Client: Which surface of the target does this nanobody cover?

Consultant: The target is a DUF4304 domain-containing protein from Bacillota. The binder covers its N-terminal tail, one face of the following helix and a neighbouring strand edge.

Client: Here is the target: MELNKTEEMAMKIIRELRGHMKNKIGSSEINNVVDDNNHRAFSINFQAYNYFCILLNYDRGRIGCSIQYGEKSFIGLENSQKWYEQADFDIFCKELQEQLELRIPDKFLEANGWK

And the starting nanobody: QVQLQESGGGLVQAGGSLRLSCAASGYAVDELSMGWYRQAPGKEREFVAAIHYDGTRIYADSVKGRFTISRDNAKNTVYLQMNSLKPEDTAVYYCAAVFRGTEGTEPYWGQGTQVTVSS

Predicted starting complex, target first:
Amino acid sequence: MELNKTEEMAMKIIRELRGHMKNKIGSSEINNVVDDNNHRAFSINFQAYNYFCILLNYDRGRIGCSIQYGEKSFIGLENSQKWYEQADFDIFCKELQEQLELRIPDKFLEANGWK
Amino acid sequence: QVQLQESGGGLVQAGGSLRLSCAASGYAVDELSMGWYRQAPGKEREFVAAIHYDGTRIYADSVKGRFTISRDNAKNTVYLQMNSLKPEDTAVYYCAAVFRGTEGTEPYWGQGTQVTVSS
């Protein structure tokens, strides 16, 4: 596959998410790829916990996550804002799980074997 | 060696639909990142869509919302559902594959299948 370096980076991030969060990550899609000399950016849309649609944005070294709740409506997860080169994905994924699980009913988590 | 066989091309009216298939042999499709490229006469080959080994999808901007890539692991086949076809979609469509973790390398190519969209 003649993927550019930016798409390859997006796949590395998705691999980290799936490695740490396992079956809590559902379908995913890479969108809005920018791969210019001075500007690398992309989005990853993925299902989390069979409950949320999450948008992960990368733009010029910064990553962050938002919950999508409408066609163009999002709630930002501010604790998820990190510099990519400084991010520890073990910690990043633990923090993301904590933030999302606070917003999911305990009975739903129990029914899926996540609690 | 991966061998790829495309099918499903043909002539269709503008606004119509086609589904392309790419059957892989030699390796399971969930060990591959697979995609579609197209080449119109006199133009360079361009990326259309891909589905990676983990099921992650990517689309070119020109086809997003109209084309859907999918796979069937049991049939070892990747599909490209093309809806709302335009004359600009006329091209030879090539299936491409790389092994998981080598997405930056030269892919294996199929022989191509012609798609012609008439006005």

How do they meet?

Consultant: Numbering sequentially along each chain, the binder's CDR2 loop pairs with target strand residues S28 and I30 and reaches the helix at M11, I14 and R18. CDR3 meets the target's tail at M1 and L3. All structures and changes in binding here are predictions rather than measurements.

Client: Up, down or flat: how does the variant with D54A, G104Y and E106Y affect binding?

Consultant: Sharply down, in the prediction. Alanine cannot keep binder D54's salt bridge to target R18, and the tyrosines add bulk to CDR3. No reliable complex emerges, so the cause stays open.

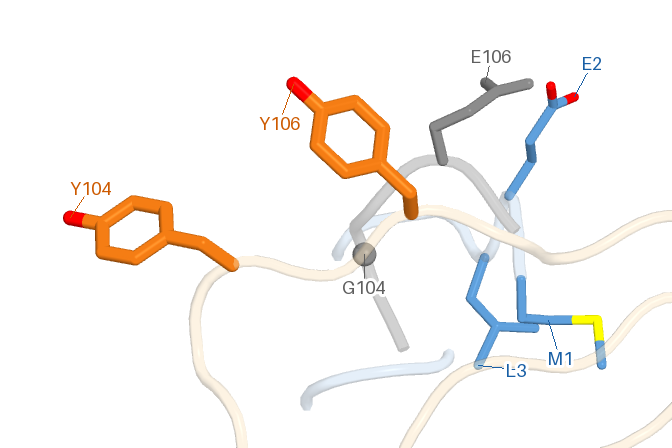
G104Y and E106Y are overlaid on the earlier pose near target M1, E2 and L3, with old side chains gray, new ones orange and target residues blue. These views use one predicted model apiece and draw its polar contacts as dashes; the text goes by what most predictions agree on, which may be fewer bonds.

Client: Are M34W, T56I and A97R together expected to enhance or reduce affinity?

Consultant: To reduce it greatly. Binder T56 nestles among target M11, I14 and I30 and hydrogen-bonds to S28. Isoleucine lacks its hydroxyl, while the larger residues at 34 and 97 might disturb the nanobody's fold. The variant cannot be placed confidently.

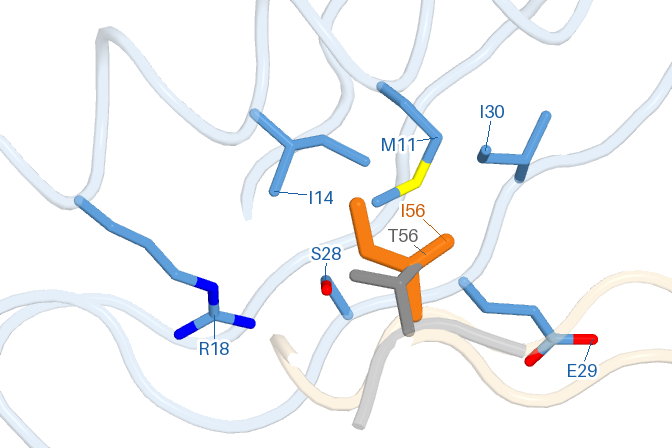
T56I is overlaid on the earlier pose near target M11, I14, S28 and I30.

Client: How would H52M change the interaction?

Consultant: It is predicted to strengthen it. Like histidine, this CDR2 methionine lies against target L3 and M11, and its flexible, nonpolar chain probably suits them better. Binder G104 gains a backbone hydrogen bond with target M1, while binder I58 leaves target E7. This becomes the running best, on which the next variant is built.

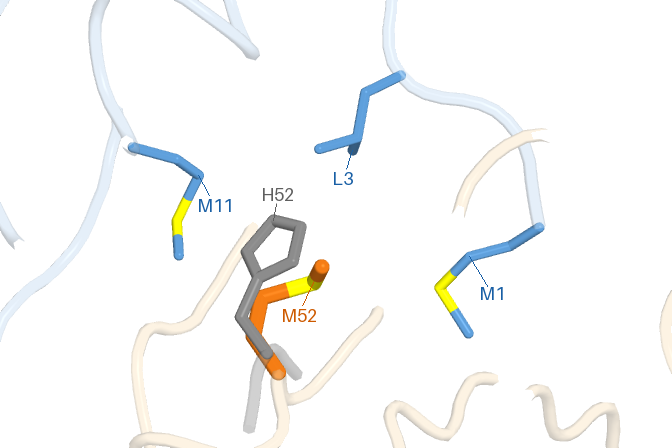
H52M is shown with target M1, L3 and M11.

Client: Would T56H hurt the binder's grip?

Consultant: Yes, predicted binding weakens severely, and no dependable pose remains. Threonine fits between the target's helix and strand while bonding to S28; a histidine ring is probably too large for that space.

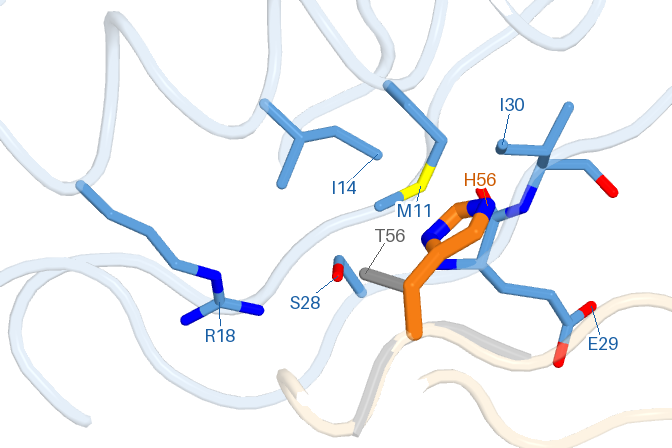
T56H is overlaid on the earlier pose near target M11, I14, S28 and I30.

Client: Would it bind better or worse after Y53D, G55Q and R57K?

Consultant: Better, by the prediction. In CDR2, Y53 only grazes target R15, whereas D53 forms a salt bridge with it. Q55 stays marginal, and K57 keeps the backbone pairing but gives up arginine's salt bridge to target E29. Hydrogen bonds to the target's tail shift from binder G104 and T105 to Y37 and E103. The new charge pair plausibly helps, though no replacement is isolated. All three join M52 in the running best.

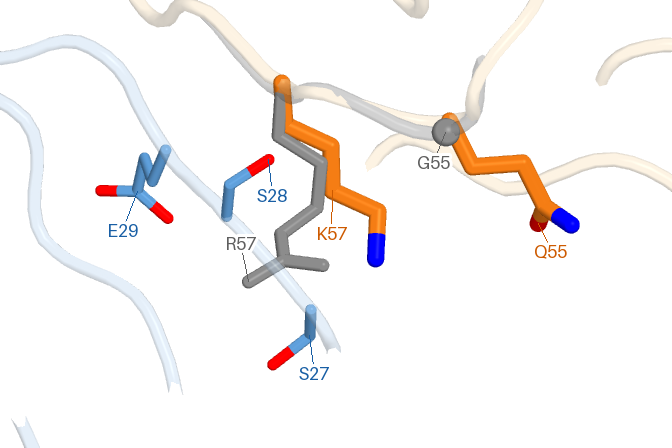
G55Q and R57K are shown with target S27, S28 and E29.

Client: Should T56I, E103S and T105G go into affinity maturation?

Consultant: No; they seem to undermine modelled binding badly. Binder I56 touches more of the helix but loses the hydrogen bond to target S28. In CDR3, S103 gives up glutamate's hold on target L3 and its salt bridge to R15. Position 105 has little contact to lose.

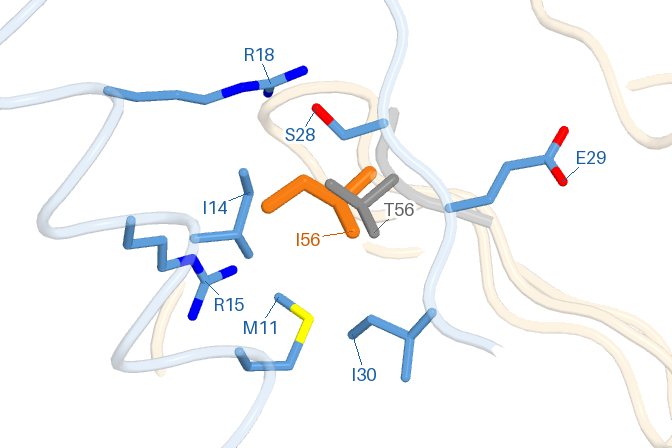
T56I is shown with target M11, I14, R18, S28 and I30.

Client: Is binding up, down or flat with M34T, T105Y and P107N?

Consultant: Far down, as computed. Binder P107 rests on target E2, whereas neither N107 nor Y105 finds a lasting partner, and position 34 stays peripheral. Binder Y37 and E103 also lose their bonds to the tail, suggesting a change in CDR3's shape.

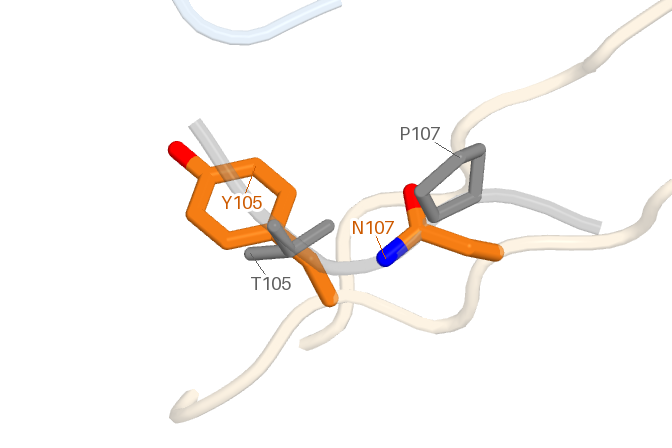
T105Y and P107N are shown with the old binder overlaid on the new pose and no target residue close enough to draw.

Client: Is R100Y expected to be affinity-enhancing or affinity-reducing?

Consultant: Expected to be strongly reducing. The CDR3 tyrosine lies against target R15, which arginine only brushes, but binder E103 loses its backbone bond with target L3. The added contact may come at the expense of the loop's alignment.

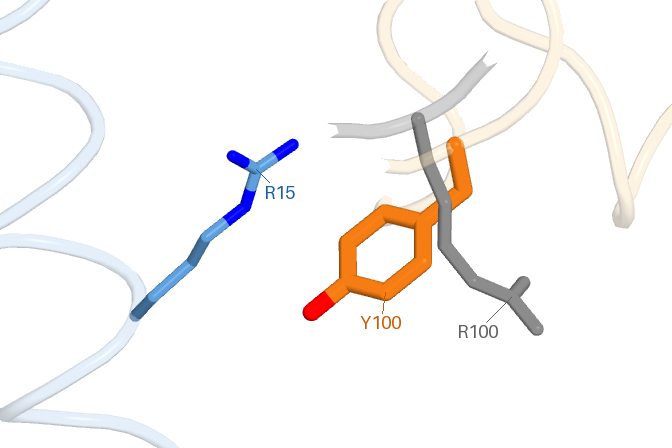
R100Y is shown with target R15.

Client: What would K57V do to the interaction?

Consultant: Likely nothing, according to the prediction. Valine keeps the backbone bonds to target S28 and I30 and adds contact with E29. The position appears to work mainly through its backbone. The running best keeps K57.

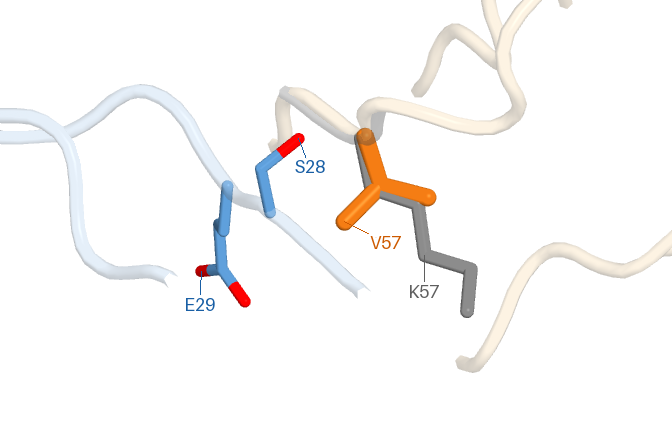
K57V is shown with target S28 and E29.

Client: Would E103D loosen the grip?

Consultant: Yes, it is expected to weaken binding. Aspartate still touches target L3 and pairs with R15, but the backbone bond with L3 disappears. Being one carbon shorter, it may be unable to reach R15 without pulling the loop aside.

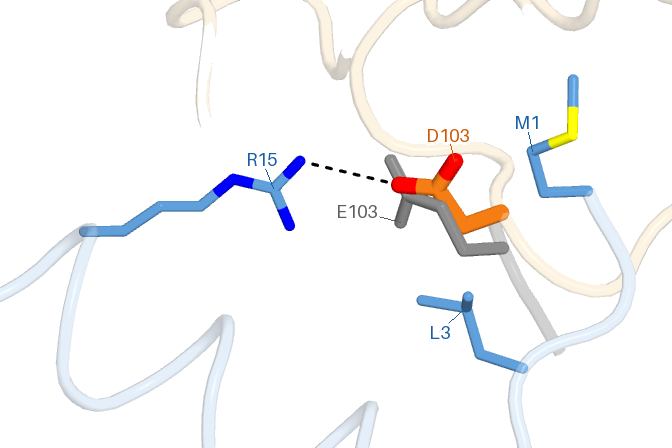
E103D is shown with target M1, L3 and R15.

Client: Better or worse after S33F?

Consultant: Much worse, the prediction suggests. The small CDR1 serine hardly meets the target. Phenylalanine presses on target M1, and binder Y37 loses its hydrogen bond to the backbone of target E2, so the ring may displace the tail.

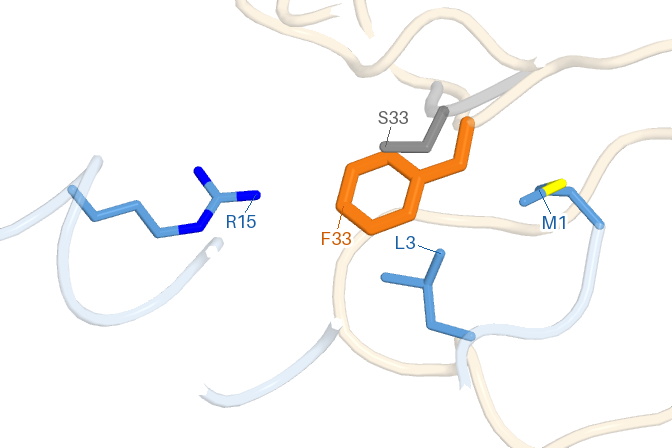
S33F is shown with target M1, L3 and R15.

Client: Does V98R belong in a maturation round?

Consultant: No; computed binding falls steeply. Binder V98, in CDR3, sits against target M1. Arginine adds a hydrogen bond to that residue's backbone and contact with E2, yet binder E103's backbone bond with target L3 is lost. A compact side chain probably seats the tail better.

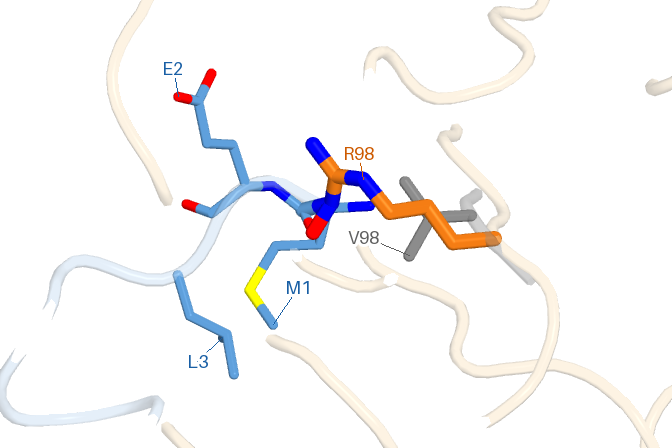
V98R is shown with target M1, E2 and L3.

Client: Up, down or flat for S33A, V98P and G104T?

Consultant: Predicted binding is far down. None of the new residues holds the target, so V98's contact with target M1 and G104's backbone bond to target E8 vanish. The binder shifts and loses further bonds to the tail. Adding proline and removing glycine may both restrict CDR3's shape.

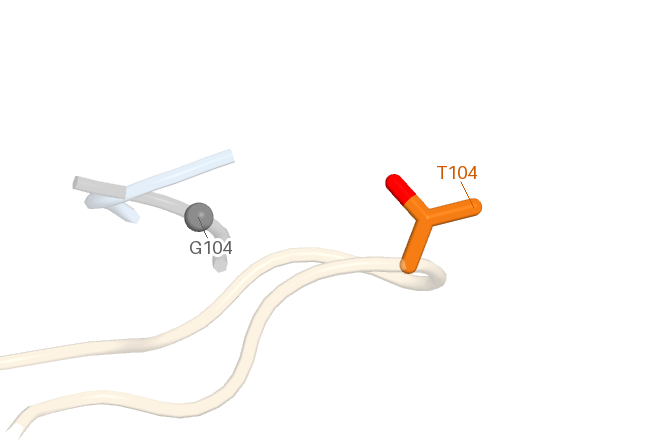
G104T is shown with the old binder overlaid on the new pose and no target residue within drawing range.

Client: Should I expect T56I, K57T and E103S to enhance or reduce affinity?

Consultant: Expect a large reduction. Binder T57 preserves the strand pairing, but I56 loses the bond to target S28, and S103 releases target L3 and R15. Binder D53 loses its salt bridge too. Since 57 tolerates valine, the other replacements are likelier causes.

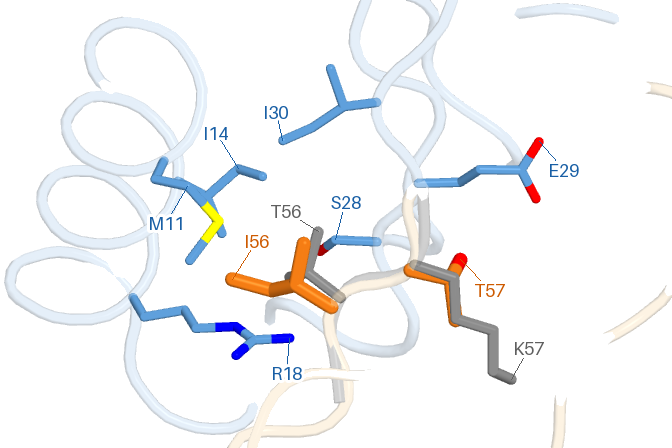
T56I and K57T are shown with target M11, S28, E29 and I30.

Client: How would M52L, Y59N and G101D alter the interaction?

Consultant: They would greatly weaken it, as modelled. Binder L52 still meets target M11, N59 trades packing for a hydrogen bond with target E29, and D101 gains a salt bridge to target R15. Those contacts don't explain the drop. It may reflect binder T56 leaving target M11 and E103 losing its backbone bond.

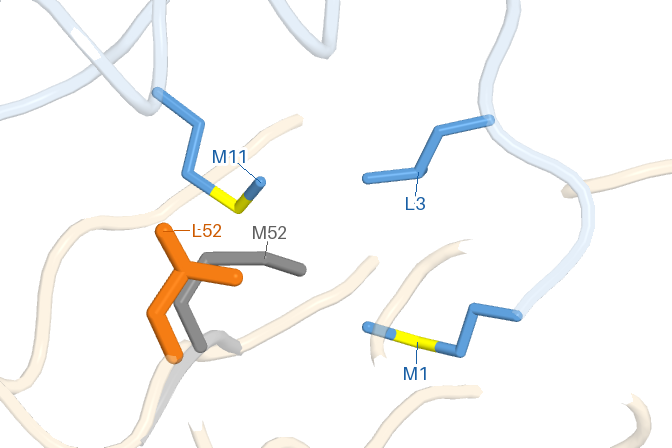
M52L is shown with target M1, L3 and M11.

Client: Would I58D hurt the binder's hold?

Consultant: Yes, severely in the prediction, which yields no trustworthy pose. Binder I58 makes a hydrophobic contact with target I30, and aspartate would probably bury a charge against that nonpolar surface, near the target's acidic E7.

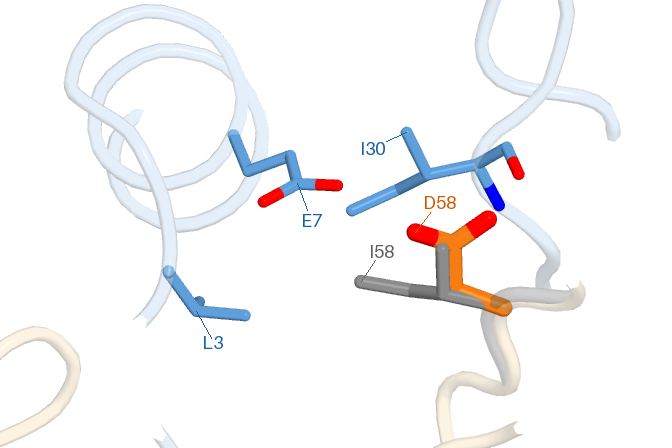
I58D is overlaid on the earlier pose near target L3, E7 and I30.

Client: Would binding be better or worse with M34T, T56I and E103S?

Consultant: Far worse, as computed. Position 34 remains marginal, while I56 and S103 again forfeit the bonds to target S28, L3 and R15. Binder D54 switches its salt bridge from target R18 to R15, apparently without making up the loss.

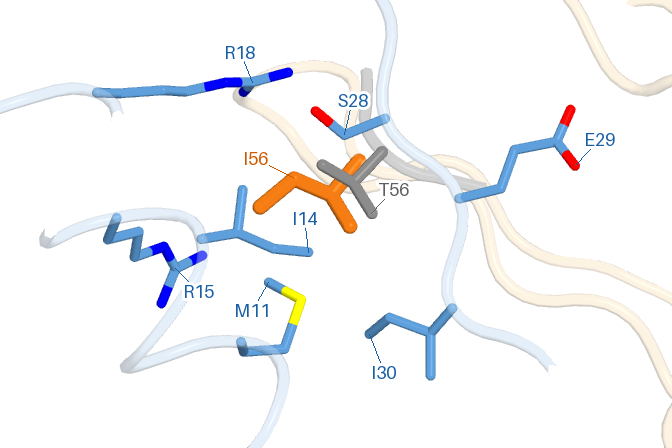
T56I is shown with target M11, I14, R15, R18, S28 and I30.

Client: Should M52K, V98M and T105H be taken into maturation?

Consultant: No; predicted binding suffers heavily, with no credible placement. Lysine brings a charge where binder M52 meets hydrophobic target M11, and the other replacements enlarge side chains beside the tail. Any of them could contribute.

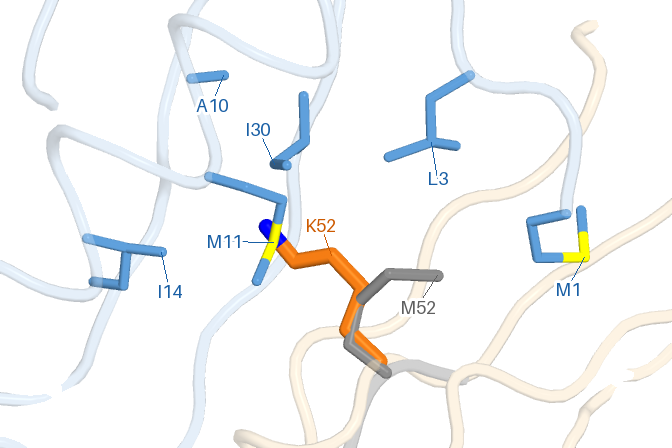
M52K is overlaid on the earlier pose near target L3, M11, I14 and I30.

Client: Which design ranks highest overall?

Consultant: The one carrying H52M, Y53D, G55Q and R57K: QVQLQESGGGLVQAGGSLRLSCAASGYAVDELSMGWYRQAPGKEREFVAAIMDDQTKIYADSVKGRFTISRDNAKNTVYLQMNSLKPEDTAVYYCAAVFRGTEGTEPYWGQGTQVTVSS

It is predicted to bind far better than the start, with moderate confidence in its interface.

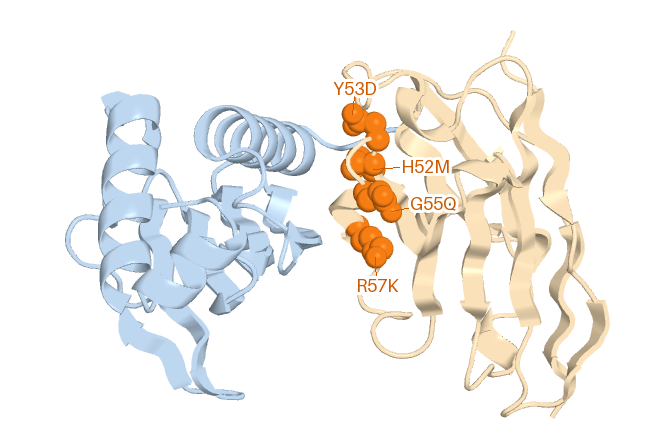
The final complex shows the target in pale blue and the binder in pale orange, with side chains that differ from the start as orange spheres.

Client: So what does this target want from a binder?

Consultant: In CDR2, the predictions favor backbone pairing from 57 to the target's strand, flanked by a small, hydrogen-bonding threonine at 56 and a hydrophobic isoleucine at 58. They favor methionine at 52 against target M11, and acids at 53, 54 and 103 facing target R15 and R18, although 53 and 54 are never changed alone.

At the tail, they favor glutamate over aspartate at binder 103, with its backbone bond to target L3 intact, and compact residues at binder 33 and 98. They disfavor bulk at 33 or 56, aspartate at 58, arginine at 98 and tyrosine at 100. Extra contacts tend not to improve predicted binding when they cost the hydrogen bonds that hold the target's tail and strand.